A binder to this site on dihydrofolate reductase faces a mixed chemical problem. Greasy leucine, isoleucine and phenylalanine side chains lie among loops rich in charged and polar groups, and any polar group that the binder covers gives up water and needs a new partner.

The target's sequence is: MISMIAAFSKGRVIGKDGEMPWHLPADLKHFKNVTSGHPVLMGRKTFESIGRPLPKRQNIVLTRDKDFTSQGIEVIHDFSEVDPLMADEKEFFVIGGATIYEQLMKKAERLYITEIEATFEGDTHFPPISDLEWKVVSSEKGIVDEKNPYPHTFIIYERI

The starting design, a helical minibinder of 85 residues, is: QKLSDALLSLAKLFKKTKKQRLNILLLIFDSPQDMVKFLDKQFKENGMTVDFSSAINEDDSEYDQFENVFKKFEKALKILEKKKQ

Here is the predicted structure of the unmutated complex.
């Protein structure tokens, strides 16, 4: 089963200049809780932004660069290389960036979205989520505090 | 003698704002103690023993603990770079 996980602000902004525009530790904890113990798939730019493998997860990087390698990750060059991994009941998480979300949106069965109720400048966006294709199955408001100053909601979508 | 790829990757965080740096540290380390363990290994492999654990005060939030370990890493790395000139 392919799931996607993303946080985005108003206008579905996910990044600016290769970085997330906000600081929201509660969302980072949510991300770790949802994805830990599961395989994660990311593009090369996303991996280079974080700089090392995410702990307690199988890290898979999709890139056309056949010379790219790094310790602690699995590199693939075509998405068909992950199709055999989707044959079991295990949940597999696409964690970005924008190009990878766009390529794999049609294959995803579940979306874990953090909607951040704030405006940030951005140059990359999450694909549109059509209510003709996706239904909300869970919605939980996050706690706003001194360290987490932006209103945010954790939403799970399932494909209709 | 060159710095390991792991230390060079972490050193890229010097250019980031405090908030952006902490975003990355919270993602790539399970805890400040995990960051200490990683740094201890990396510096020992480069011939330098540093007491990174002294940067952790248990009364501080995890957020502040990460920041304090990173500040100590920054100082220690500058010393290591001068020794390798």
């Amino acid at each position: 089963m392919i799931s996607m996980i993303a946080a985005f602000s108003k206008g579905r902004v996910i990044g600016k200049d290769g970085e997330m525009p906000w600081h929201l530790p509660a969302d980072l904890k949510h991300f770790k809780n949802v994805t830990s113990g599961h395989p994660v798939l990311m593009g090369r730019k996303t991996f280079e932004s974080i700089g090392r493998p995410l702990p307690k997860r199988q890290n898979i990087v999709l890139t056309r660069d056949k010379d790219f390698t790094s310790q602690g990750i699995e590199v693939i060059h075509d998405f068909s290389e992950v199709d055999p991994l989707m044959a079991d009941e295990k949940e597999f998480f696409v964690i970005g960036g924008a190009t990878i979300y766009e390529q794999l949106m049609k294959k995803a069965e579940r979306l874990y979205i953090t909607e951040i109720e704030a405006t940030f400048e951005g140059d990359t966006h999450f694909p549109p989520i059509s209510d003709l294709e996706w239904k909300v199955v869970s919605s939980e408001k996050g706690i706003v505090d001194e360290k987490n100053p932006y209103p945010h909601t954790f939403i799970i979508y399932e494909r209709i | 003698q060159k710095l390991s790829d792991a230390l060079l990757s972490l050193a890229k965080l010097f250019k980031k704002t405090k908030k952006q740096r902490l975003n990355i540290l919270l993602l790539i380390f399970d805890s400040p103690q995990d960051m200490v363990k990683f740094l201890d290994k990396q510096f020992k492999e480069n011939g330098m023993t540093v007491d990174f654990s002294s940067a952790i005060n248990e009364d501080d939030s995890e957020y502040d603990q990460f920041e304090n370990v990173f500040k100590k890493f920054e100082k220690a790395l500058k010393i290591l770079e001068k020794k390798k000139q």

All structures and binding effects here are computed predictions; none is measured. Every edit is to the binder, and each design is built from and compared with the current lead, initially the starting design.

If we make I24V and F38M, do we lose affinity? No, predicted affinity is about the same, and the current lead stays. In binder helix 2, the smaller V24 still rests against target I50, while position 38 in helix 3 only grazes target R52 either way. Binder I28 loses its backbone hydrogen bond to that arginine, with no evident net cost.

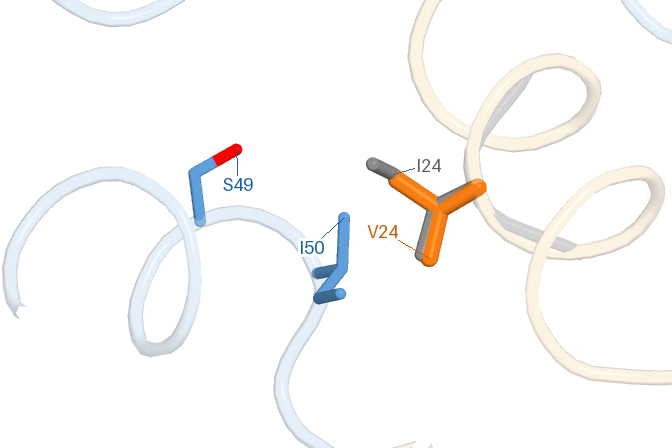
I24V beside target S49 and I50, with the old side chain gray, the new one orange and target residues blue. Only one of the repeated predictions is pictured each time, with dashes for its possible hydrogen bonds; a bond that most other predictions lack is treated as absent in the text.

Could S4N, I24L, N57D and Y63F weaken the interaction with the target? Yes, they are predicted to weaken it. Binder L24 only skims target S49 and I50, suggesting that leucine's shape fits less well than isoleucine's. In helix 4, F63 trades target H23 for P25 while keeping K147. Binder loop positions 4 and 57 make no lasting contact before or after.

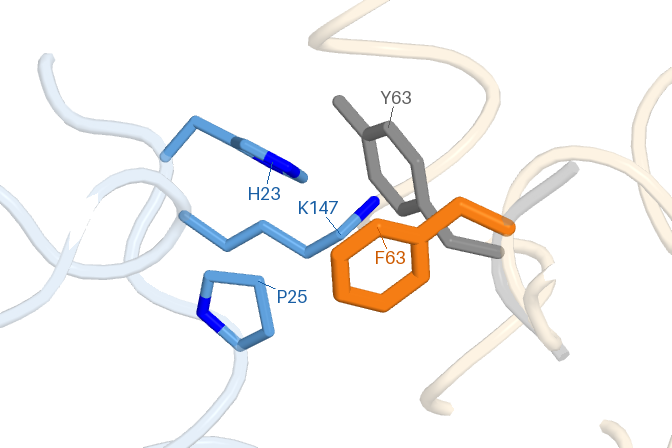
Y63F with target H23, P25 and K147.

Do Q20A, L26A, I28V and E45A do anything to binding at all? Yes, they weaken modelled binding. In helix 2, A26 gives up packing against target P25 and L28, though its backbone still bonds to K32. Binder A20 and V28 keep their predecessors' contacts, and position 45 stays off the interface. Lost hydrophobic contact is a possible cause, but no edit is tested alone.

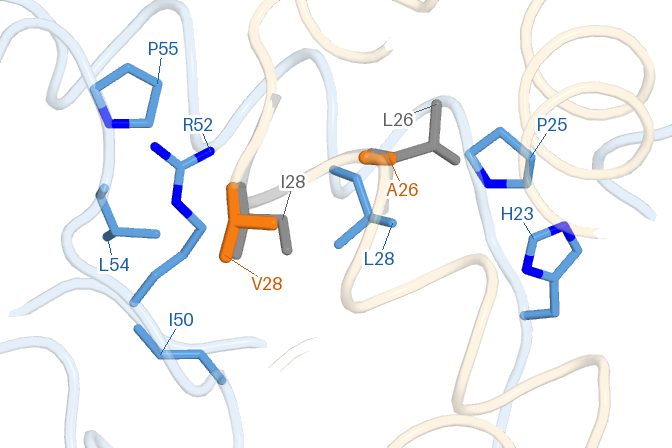
I28V and L26A with target P25, L28, I50 and R52.

Does binding survive Q20A, I24T, I28V and S61D intact? No, it is expected to weaken. The polar T24 loosens the binder's hold on target I50, and A20 scarcely reaches target E19. Binder V28 preserves its contacts, and D61, in a loop, gains a salt bridge to target K147, which apparently cannot offset the losses.

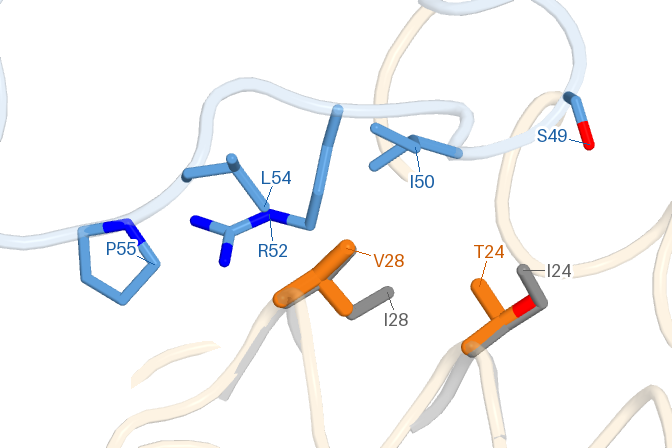
I28V and I24T near target S49, I50 and R52.

Could you tell me whether L26Y with Y63I tends to improve or spoil binding? The pair seems to do neither in the prediction, and is not kept. Binder Y26 covers target P25 and L28 as leucine does. I63 holds target K147 but lets go of H23, and the backbone of binder D30 gains a hydrogen bond to target K32.

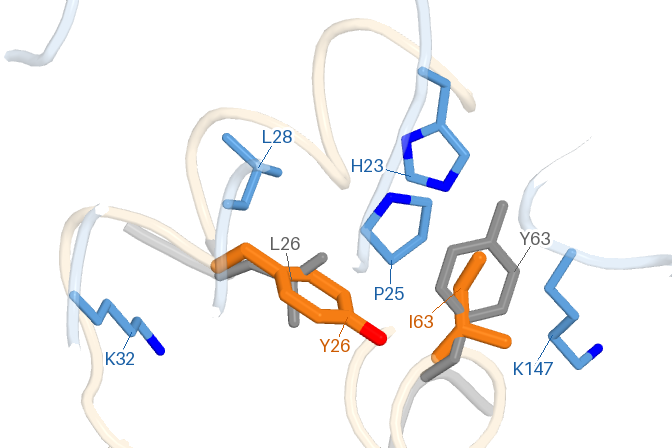
L26Y and Y63I with target H23, P25, L28, K32 and K147.

If we make N23E, I28L, Y63F and K75E, do we lose affinity? Yes, predicted affinity falls sharply. In helix 2, E23 still bonds to target H23 but loses M20 and the hydrogen bond to the W22 backbone, perhaps because glutamate lacks asparagine's donor group. The binder's new L28 loses target I50 and its backbone bond to R52. Binder F63 shifts to target P25, position 75 stays out of contact, and binder K16 and Q20 both release target E19.

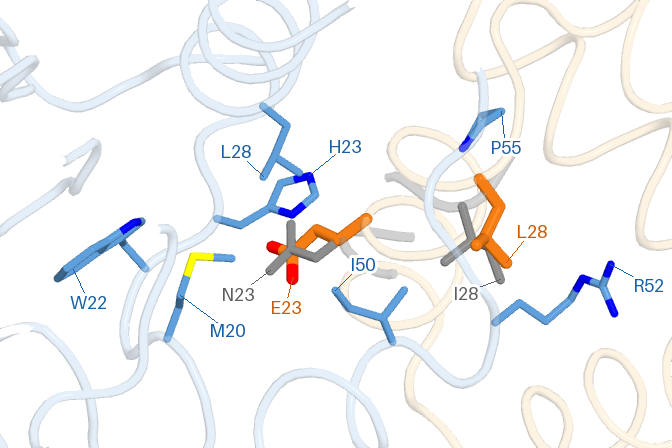
N23E and I28L with target M20, W22, H23, I50 and R52.

Could N23Y and I24L weaken the interaction? Yes, the predicted weakening is large. The binder finds no reliable placement, so there are no new contacts to explain it. A bulky ring plausibly cannot reproduce the hydrogen bonds from binder N23 to target W22 and H23, though I24L may contribute.

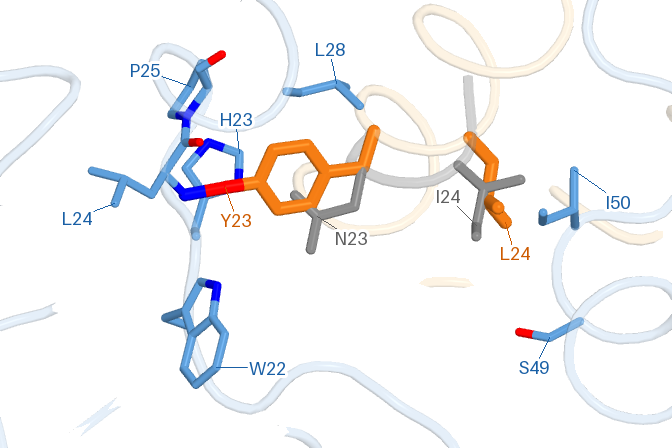
N23Y and I24L with target W22, H23, L28 and I50.

Do Q20K, L26W, L27Y and F38D do anything to binding? Yes, they greatly weaken it in the model. Binder K20 and D38 form salt bridges with target E19 and R52, respectively. In helix 2, W26 also reaches target K29, and Y27 extends beyond target L28 and F31 to M20 and L54. Yet binder S9 loses its hydrogen bond to target G51, as does binder I28 to target R52. The larger rings may shift the helix from its seat.

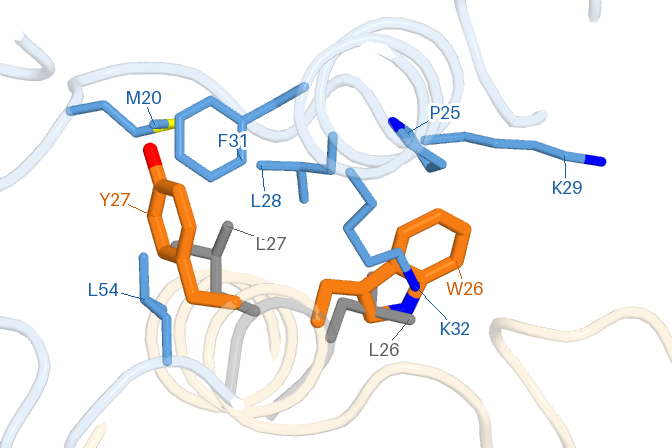
L27Y and L26W among target M20, P25, L28, K29, F31 and L54.

Does binding survive L26E and Y63W intact? No, computed binding weakens. Binder E26 leaves target P25 and hydrogen-bonds to H23, while binder N23 loses its own bond to that histidine and its packing against target L28. W63 no longer reaches target K147. The new carboxylate may be competing with a useful neighbor.

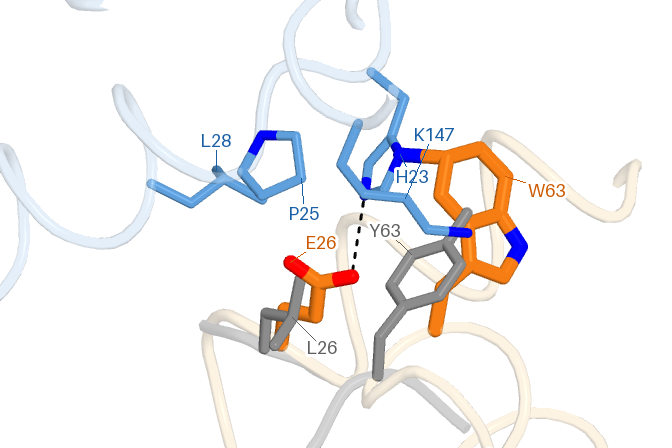
L26E and Y63W with target H23, P25, L28 and K147.

Would you say that D5E, Q20A, S61D and Y63M tend to improve or spoil binding? They tend to improve predicted binding, and this design becomes the current lead. In helix 1, the longer E5 hydrogen-bonds to target S70, where D5 has no stable partner. Binder D61 lies against target K147 and forms a salt bridge, while A20 and M63 touch the target more lightly than their predecessors. The new polar links may explain the gain, although Q20A and S61D also appear in a design that fares worse.

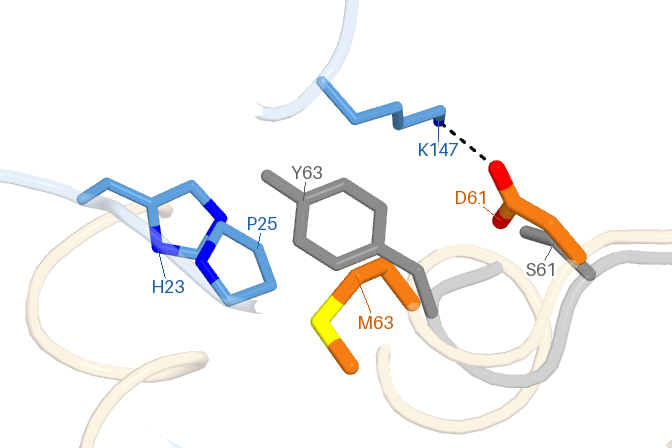
Y63M and S61D with target H23, P25 and K147.

If we now make L26A and I28V, do we lose affinity? No, we are predicted to gain it, and both edits join the current lead. Binder A26 merely brushes target L28, while V28 retains target I50 and R52, backbone bond included. Binder L22 and M63 settle against target H23, and binder F29 against target R52, though N23 slips off target L28. Smaller side chains may let their neighbors approach. Both edits also occur in an earlier losing design, so their value seems to depend on the surrounding sequence.

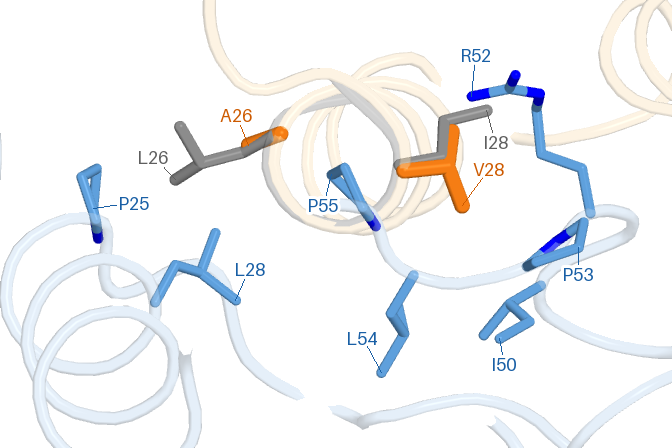
I28V and L26A beside target P25, L28, I50 and R52.

Could L22I and L27M weaken the interaction? Yes, they are expected to weaken it severely. In helix 2, M27 keeps target L28 but loses F31, and I22 hardly meets target H23. Fresh contacts from binder K19 and A20 do not compensate. Both edits preserve hydrophobicity, which suggests that shape matters at one or both positions.

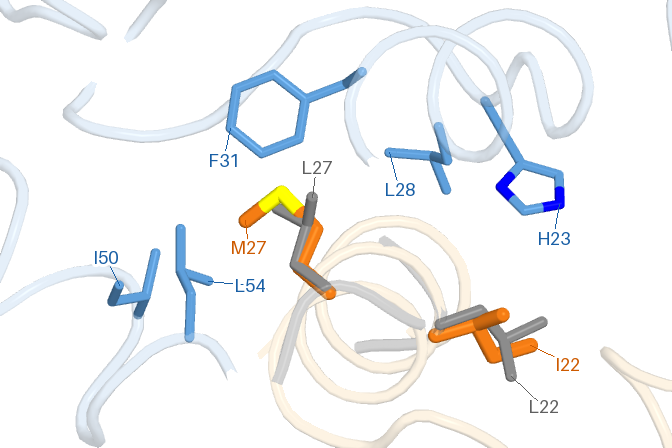
L27M and L22I with target H23, L28 and F31.

Do K16E, A20T, F29V and D61E affect binding at all? Yes, predicted binding is far weaker. No dependable bound arrangement emerges, leaving only the old contacts as clues. K16E puts an acid in place of the loop lysine that pairs with target E19, inviting repulsion, and F29V removes the ring lying against target R52.

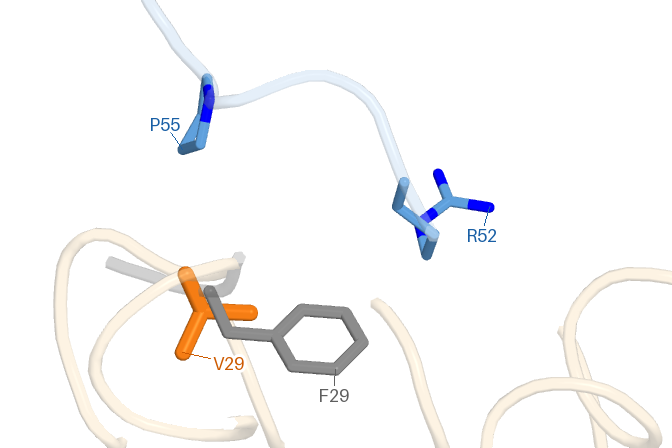
F29V with target R52 and P55.

Does binding survive V28T and D61S intact? No, it weakens in the model. Binder T28 keeps valine's contacts but brings a hydroxyl near the greasy target I50, where shedding water may be costly. S61 retains only a glancing touch on target K147. Elsewhere, binder E5 loses target S70, and binder F38 loses target R52.

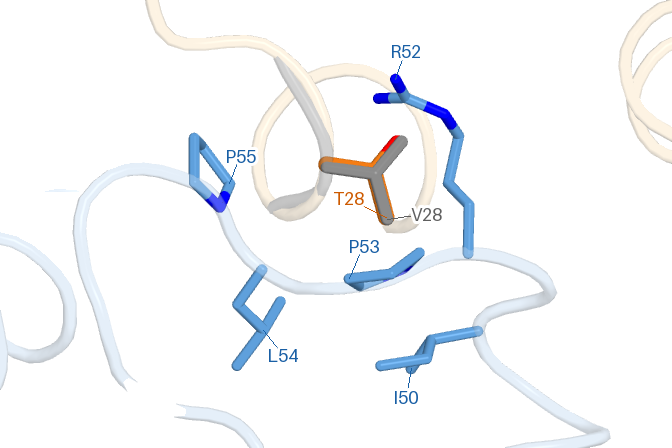
V28T beside target I50 and R52.

Can you tell me whether S9T and D30N tend to improve or spoil binding? They seem to do neither to computed binding, so the current lead stands. In helix 1, T9 still touches target G51, without the hydrogen bond. The loop residue N30 keeps its backbone bond to target K32 but loses P55 and the salt bridge to K56. Binder E5 and D61 also lose their partners, so the contacts do not explain the even result.

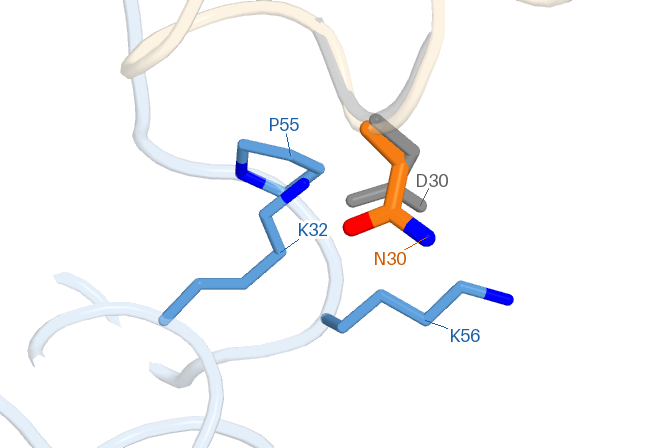
D30N with target K32, P55 and K56.

If we make L22I, L27M, V28A and F29K, do we lose affinity? Yes, predicted affinity drops steeply, and the binder's placement is too uncertain to read. L22I and L27M already fare badly as a pair. In addition, A28 offers less surface to target I50, and K29 could be repelled by target R52.

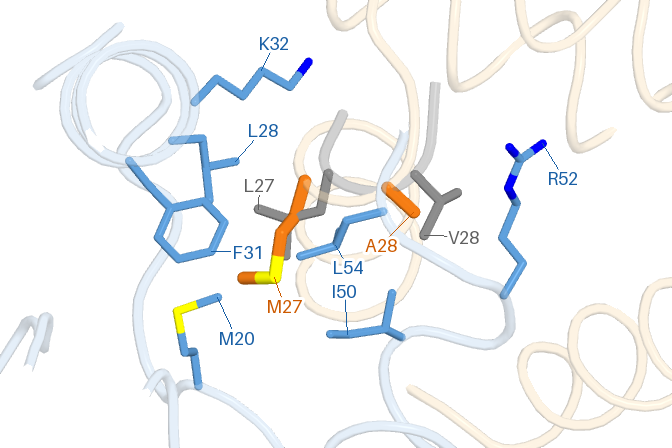
L27M and V28A with target L28, F31, I50 and R52.

Could L22Y and I24L weaken the interaction? Yes, the model has them weakening it greatly. Binder Y22 spreads from target H23 onto P25 and L28, while binder L24 still meets target I50. Binder L27 loses target L28 and picks up L54, and M63 loses target P25. Despite new backbone bonds to target K32, the tyrosine may be displacing its neighbors, though I24L could share the blame.

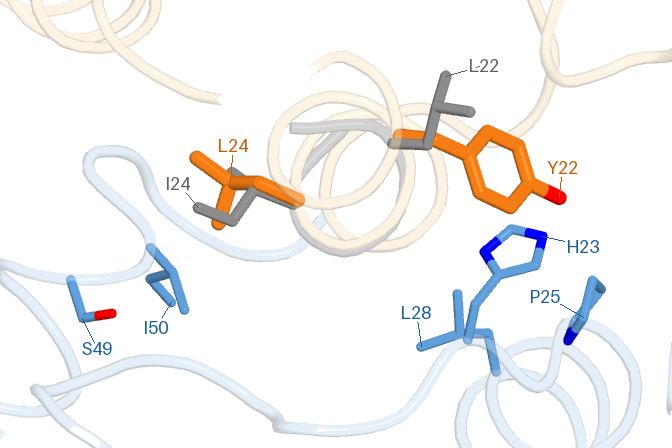
L22Y and I24L with target H23, P25, L28 and I50.

The best design overall carries D5E, Q20A, L26A, I28V, S61D and Y63M. Its interface is modelled with confidence, and it is predicted to bind better than the start. Its sequence is: QKLSEALLSLAKLFKKTKKARLNILALVFDSPQDMVKFLDKQFKENGMTVDFSSAINEDDDEMDQFENVFKKFEKALKILEKKKQ

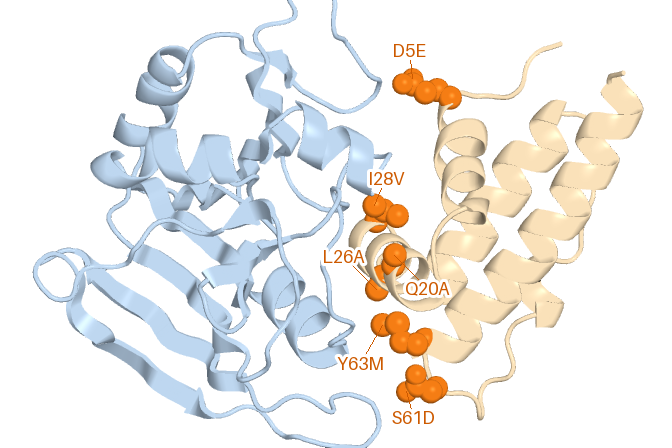
The whole final complex, with the target pale blue, the binder pale orange and side chains that differ from the start as orange spheres.

What, then, does this target want from a binder? The predictions favor a closely fitted helix 2, although edits always come in groups and individual roles are inferred. Binder position 23 suits a small amide that hydrogen-bonds to target H23 and the W22 backbone. Leucine is favored at 22, against target H23, and at 27, against target L28 and F31. Positions 24 and 28 suit the nonpolar, beta-branched isoleucine or valine beside target I50, and 26 can shrink to alanine alongside V28 in the final setting.

Around that core, the favored design sets binder F29 against target R52, K16 by target E19, E5 by target S70, and the acids D61 and D64 by target K147, with D64 making the final salt bridge. Binder positions 9, 30 and 63 appear more forgiving. The predictions disfavor designs with tyrosine at 22, 23 or 27, methionine at 27 paired with isoleucine at 22, leucine or threonine at 24 or 28, or glutamate at 16, 23 or 26. Added contacts seem to count for little when they disturb the fit of the central helix.